# Shaping a minibinder for a cupin domain protein

An exposed strand offers a binder backbone hydrogen bonds, but water offers them too. The problem at this site on a cupin domain protein from Mycolicibacterium is to pair with such a strand while fitting the mixed polar and nonpolar surface beside it.

Target sequence: MLTDGWSGAELRRGETVVHHLWAFDAIPTPPSVGATASTDVAFDAPAGGTKWIITEMGPDVEAPLHKTATVDYGVIVAGSVRLGLETGSVDLTAGDVVLVGGAQHSWHAGPNGCVIATVLVGLPDEYEAENVPAQVDDHPAR

Starting 65-residue minibinder: GFTFTFIYEGKLVSFTVEEEDITGDIIDGYYIVKVENDDYYFTLKILAEYAQSADIKEMEIEKKQ

This is the structural model for those sequences.
């Protein structure tokens, strides 16, 4: 259901639903009439590509520390979630926004679950040639 | 389990991967997992390193007849 009825609290513990809304495999051009979205459901994106997803996490669901080669633009749509970083954590609630820029991170949904809307942007390979700080997150909506 | 929804051929399509679906040999770092819904069969490559998150790297869709 892709409506205002989304709520992680309606999921059982241990349940996660990921809605893939749209994806581009490369820097997008204006789509022609009748264009269709990519069906690529991976949690990463090709360099310069983008993905738009909605993630519903049931009560207390945890995505453990991980990272990917993406920059993630997130907003908490409903419920609450703890974003964990190597250096600490932050509690987020509906209306909060977050940018995760390729660092190791974790998510722990609150007692009423959460709903997170995320756009993932694939990083170019050359960013790995730079010294990356330990606090930089990389794995948002998994 | 993990449920994925997406648009396929202009329709909303979904499937679920349960923990027990992720079994068998690991080939080149992937599980090959087969699931289905009422209308489709799905063949998935799930990254073994992140299997508990159902990290799907490839998907093939076959319409049921």

All structures and outcomes here are computed predictions, not measurements. Each variant is compared with the template, the best design so far, and substitutions always belong to the binder.

## 1. F6L, Y8R and A54Q

Phe6 rests on target Val41, while Tyr8 and Ala54 graze target Thr39 and Phe43, respectively. Is F6L with Y8R and A54Q an upgrade?

No, a predicted downgrade. No reliable bound arrangement emerges, so contacts cannot show which substitution is responsible.

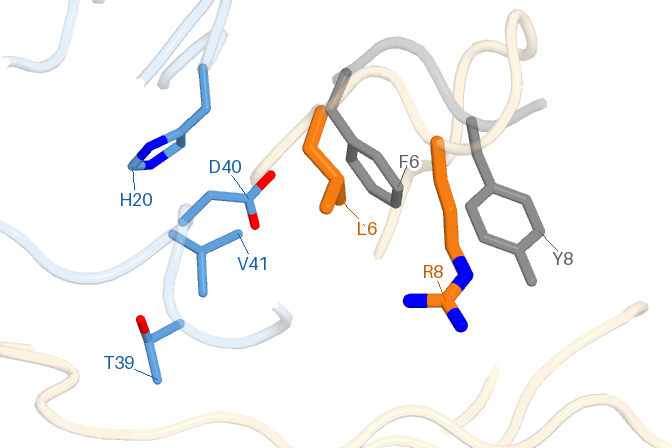
F6L and Y8R near target Thr39 and Val41, with old side chains gray, new ones orange and target residues blue. Here and below, any dashes link polar atoms that lie close in one sampled model; the text counts only contacts that most of the models share.

## 2. G1M and M59Y

Gly1 forms backbone hydrogen bonds with target Gly14 and Thr16, and Met59 lies against target Val41. What is the call on G1M with M59Y: keep, cut or indifferent?

Cut; predicted binding worsens sharply, and the binder's placement becomes uncertain. Either larger side chain could crowd the interface.

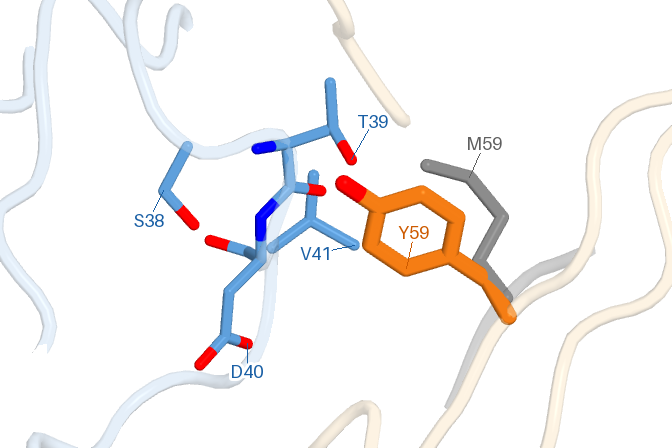
M59Y near target Thr39 and Val41, with the variant overlaid on the template's pose.

## 3. I56Y

Loop residue Ile56 touches target Val41 and pairs its backbone with target Ala42. Does I56Y strengthen, weaken or preserve binding?

It weakens binding, by this estimate. The complex is too uncertain to inspect, but tyrosine may be too bulky to allow that backbone pairing.

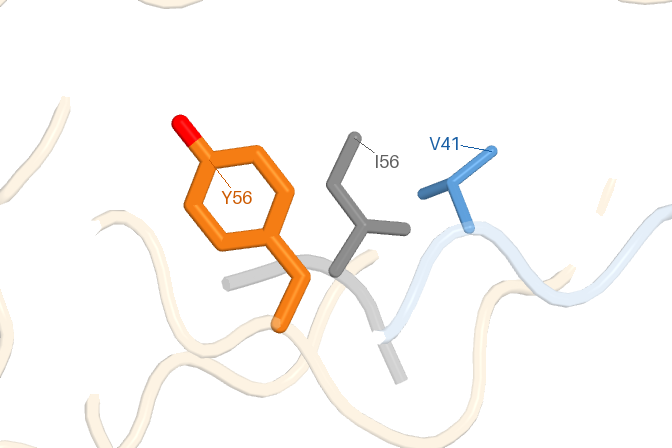
I56Y beside target Val41.

## 4. S53L

Ser53, in a binder loop, only brushes target Phe43. What happens to affinity when S53L is introduced?

Predicted affinity rises, and S53L enters the template. Leucine settles against target Ala63, Pro64 and His66, while binder Asp55 gains a hydrogen bond to the backbone of target Phe43. The larger nonpolar side chain probably covers surface that serine cannot reach.

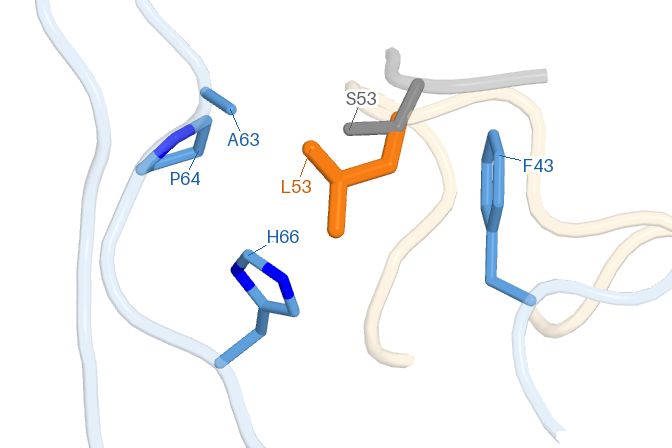
S53L among target Phe43, Ala63, Pro64 and His66.

## 5. F4H and K57T

Phe4, in the binder's first strand, contacts target Val18 and Phe43; Lys57, in its fifth, forms a salt bridge with target Asp44. Is F4H with K57T likely to hurt the interaction?

No, it is expected to help, and both are carried forward. His4 hydrogen-bonds to target His20 and lies against that ring and target Phe43, while binder Phe2 now reaches target Val18 and Phe43. Binder Glu18 also ends up farther from the like charge of target Glu15.

Thr57 gives up the salt bridge, and binder Leu53 leaves target Pro64. The histidine pairing may outweigh these losses, though neither substitution is tested alone.

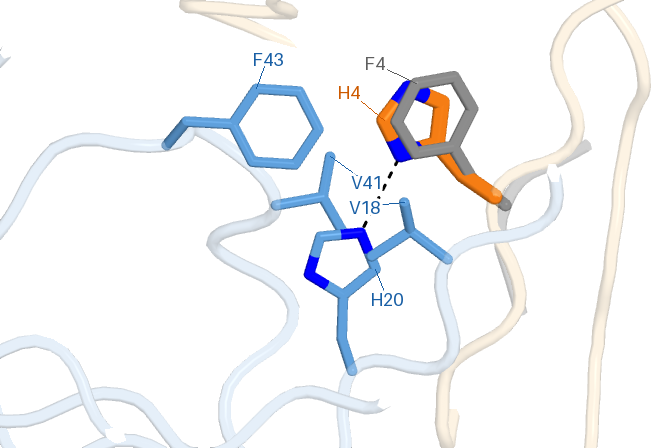
F4H among target Val18, His20 and Phe43.

## 6. Q52I

Loop residue Gln52 leans on target Pro64. Does the Q52I variant bind better or worse than the template?

Worse; predicted binding drops. Isoleucine touches the same proline, so the contacts leave the loss unexplained.

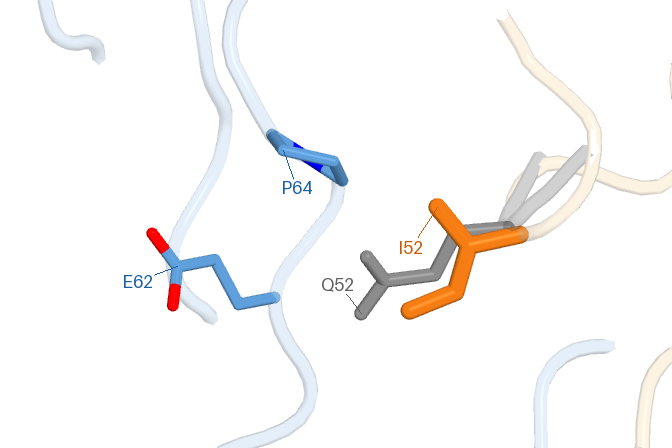
Q52I near target Glu62 and Pro64.

## 7. F2I

Phe2, in the first strand, spans target Thr16, Val18 and Phe43. Is F2I an upgrade?

No, more of a sidegrade in the prediction, so the template keeps Phe2. Isoleucine retains only target Thr16, suggesting that the ring's extra reach is dispensable.

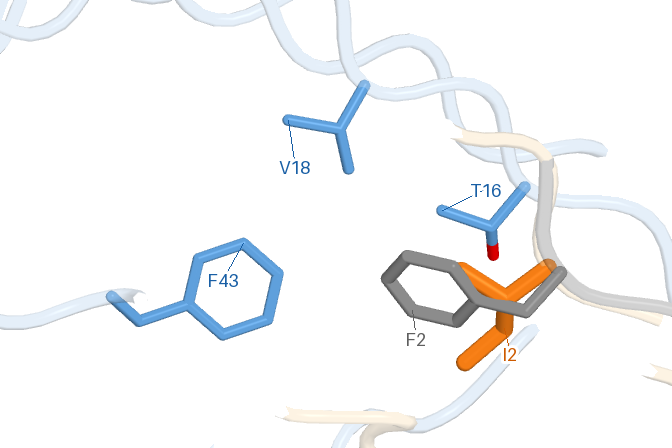
F2I beside target Thr16, Val18 and Phe43.

## 8. L53Q

Leu53 covers target Ala63 and His66. Is L53Q one to keep, one to cut or a matter of indifference?

Cut; modelled binding worsens. Glutamine contacts target Pro64 and His66, hydrogen-bonding to the proline's backbone and to the histidine, but leaves target Ala63. Polar groups must shed water to make such bonds, which may be why they fail to replace leucine's nonpolar packing.

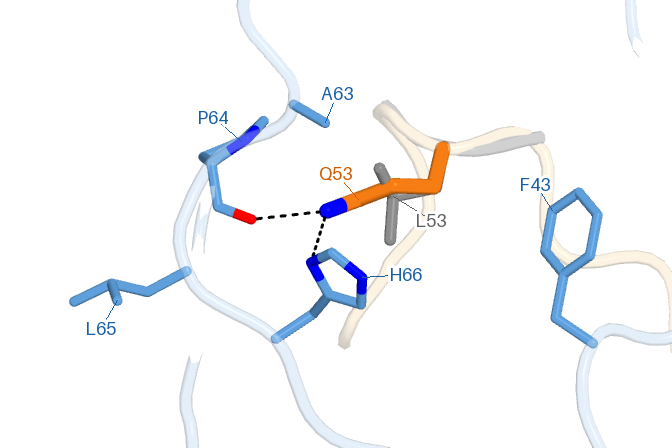
L53Q among target Ala63, Pro64 and His66.

## 9. F2I and D55R

Phe2 touches target Thr16, Val18 and Phe43, while loop residue Asp55 sits against that phenylalanine and hydrogen-bonds to its backbone. Does F2I with D55R strengthen, weaken or preserve binding?

It weakens binding greatly, by this estimate. Ile2 again holds only target Thr16, Arg55 trades target Phe43 for a salt bridge with target Asp44, and binder His4 stops packing against target His20. Since F2I alone changes little, D55R is the likely cause: a new charge pair need not repay the contacts it displaces.

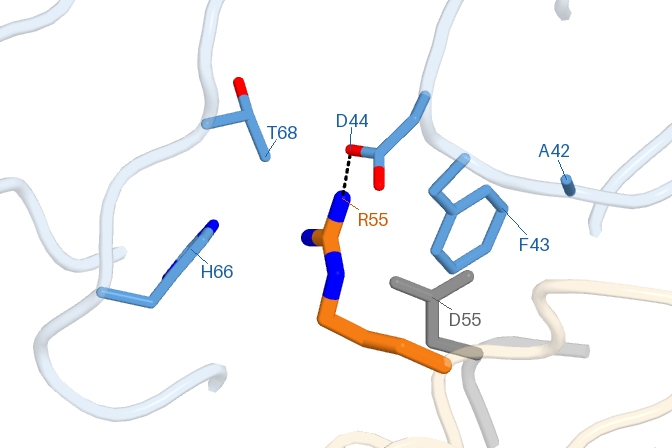
D55R near target Phe43 and Asp44.

## 10. Y50D and Q52L

Loop residues Tyr50 and Gln52 rest on target His66 and Pro64, respectively. What happens to affinity with Y50D and Q52L?

Computed affinity falls. Asp50 merely skims target Leu65 and His66, and Leu52 finds no lasting partner, although binder Leu53 regains target Pro64. Reduced packing at either substituted position could account for the decline.

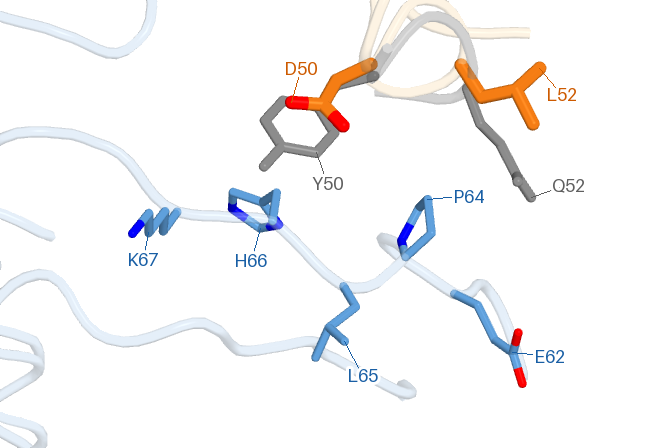
Y50D and Q52L along target Pro64, Leu65 and His66.

## 11. H4W and Q52I

His4 hydrogen-bonds to target His20 and touches target Phe43; Gln52 meets target Pro64. Is H4W with Q52I likely to hurt the interaction?

Yes, it is predicted to hurt badly. Trp4 contacts target Val18, Val41 and Phe43 but abandons His20, while Ile52 stays on target Pro64. The loss exceeds that of Q52I alone, suggesting that nonpolar bulk poorly replaces the histidine pairing.

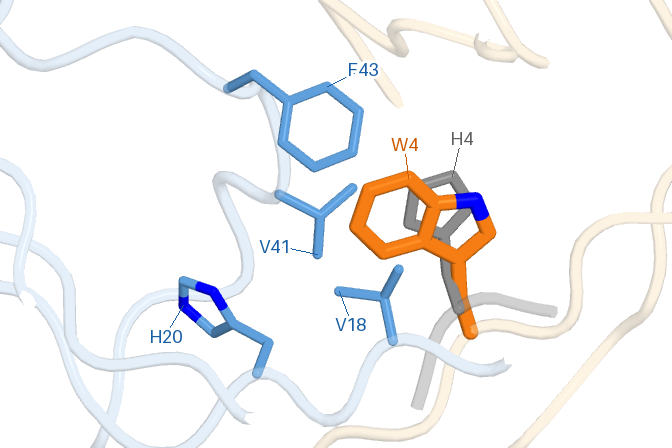
H4W among target Val18, His20, Val41 and Phe43.

## 12. Q52T, L53R and A54I

Gln52 contacts target Pro64, Leu53 covers target Ala63 and His66, and Ala54 grazes target Phe43. Does combining Q52T, L53R and A54I give better or worse binding than the template?

Far worse, as modelled. Arg53 reaches target Pro64 and hydrogen-bonds to target His66, while Thr52 and Ile54 make only glancing contact. The binder shifts, separating its Tyr50 from target His66 and its Asp55 from target Phe43. This wider disruption probably drives the loss.

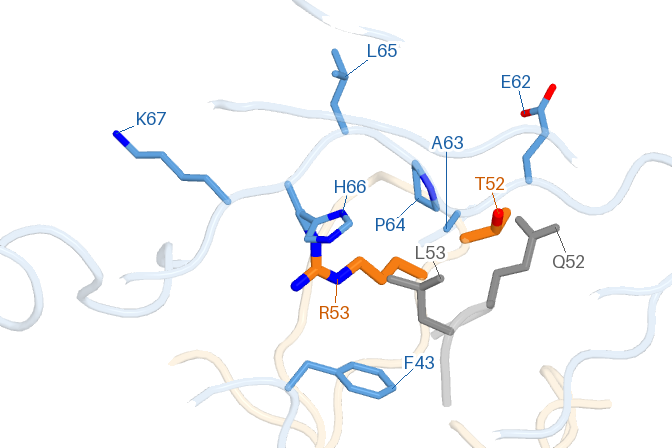
L53R and Q52T near target Ala63, Pro64 and His66.

## 13. T5Y and Y50K

Thr5 pairs its backbone with target Val18 and His20 and touches target His19; Tyr50 lies against target His66. Is T5Y with Y50K an upgrade?

No, a large predicted downgrade, with no dependable placement of the binder. Crowding at the paired strands and loss of the loop's aromatic contact are both plausible causes.

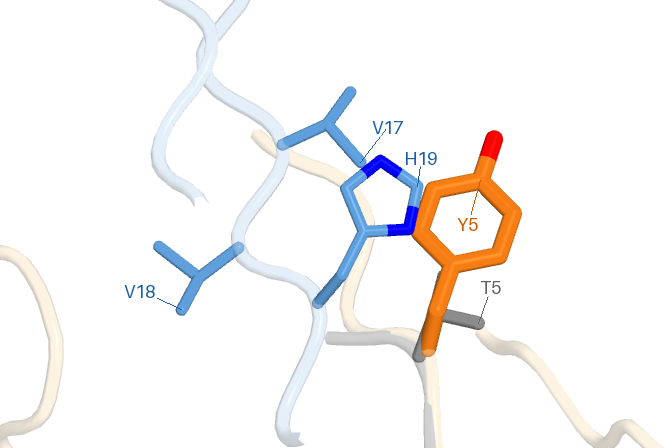
T5Y near target Val17, Val18 and His19, with the variant overlaid on the template's pose.

## 14. F6W and D55T

Phe6 sits on target Thr39 and Val41, and Asp55 engages target Phe43. What is the call on F6W with D55T: keep, cut or indifferent?

Cut; expected binding worsens severely, and the bound structure is uncertain. Tryptophan may overfill its space, or threonine may miss aspartate's hydrogen bond.

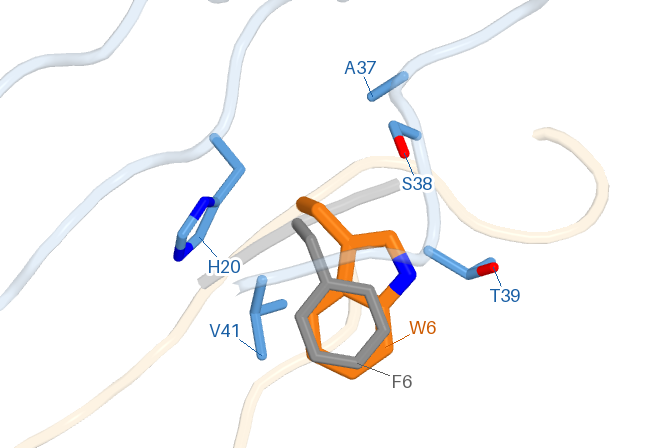
F6W near target Thr39 and Val41.

## 15. T5D

Thr5 lies against target His19 within the paired strands. Does T5D strengthen, weaken or preserve binding?

It weakens binding, by this estimate. Aspartate keeps the backbone pairing and adds a hydrogen bond to target His19, but binder Ile7 loses target Ala37. Aspartate generally suits strands less well than threonine does, which may outweigh the added bond.

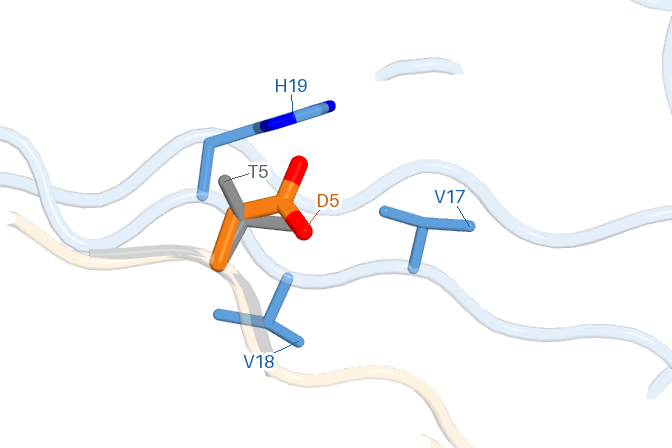
T5D beside target Val17, Val18 and His19.

## 16. F2V, I7N and T57K

Phe2 spans target Thr16, Val18 and Phe43, Ile7 in the same strand meets target Ala37, and Thr57 brushes target Ala42. What happens to affinity with F2V, I7N and T57K?

Predicted affinity rises, and all three enter the template. Val2 keeps target Thr16, Asn7 skims target Ala37, Ser38 and Thr39, and Lys57 restores the salt bridge with target Asp44. That bridge plausibly helps, even as binder Glu18 again approaches target Glu15, but no substitution is isolated here.

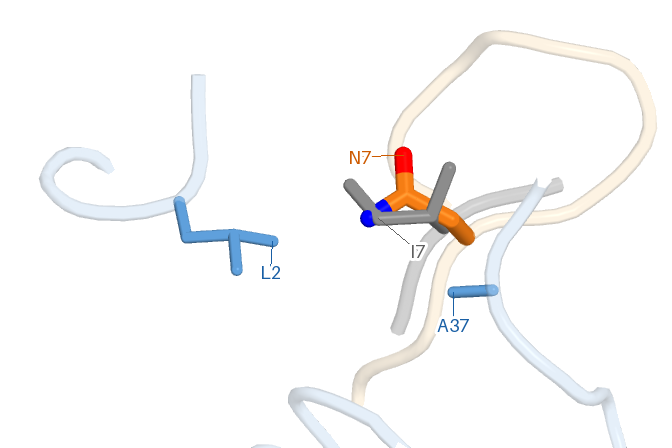
I7N near target Leu2 and Ala37.

## What this target wants from a binder

Variant 16 is the best overall, with far better predicted binding than the start. It carries F2V, F4H, I7N and S53L.

Final sequence: GVTHTFNYEGKLVSFTVEEEDITGDIIDGYYIVKVENDDYYFTLKILAEYAQLADIKEMEIEKKQ

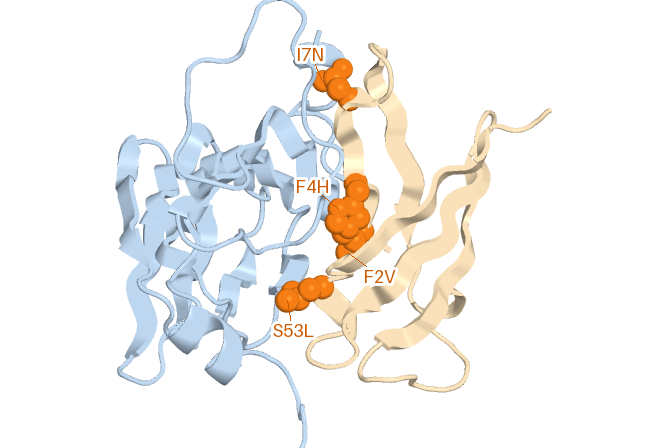
The final complex, with the target pale blue, the binder pale orange and side chains that differ from the start as orange spheres.

The predictions favor a binder strand whose Gly1, Thr3 and Thr5 pair with the target backbone between Gly14 and His20. Histidine at binder position 4 appears to suit target His20, while position 2 accepts nonpolar residues of several sizes. The best design retains Phe6, Ile56 and Met59 around target Val41.

In the binder loop, they favor leucine at 53 against target Ala63 and His66, glutamine at 52 beside target Pro64 and aspartate at 55 for the backbone of target Phe43. Tyr50 against target His66 and Lys57 opposite target Asp44 also look useful, though that evidence comes from combined substitutions.

They disfavor aspartate at binder position 5, isoleucine at 52, glutamine at 53 and tyrosine at 56, and probably tryptophan at 4 and arginine at 55. An added hydrogen bond or salt bridge is often a poor predicted trade when it costs packing that already fits.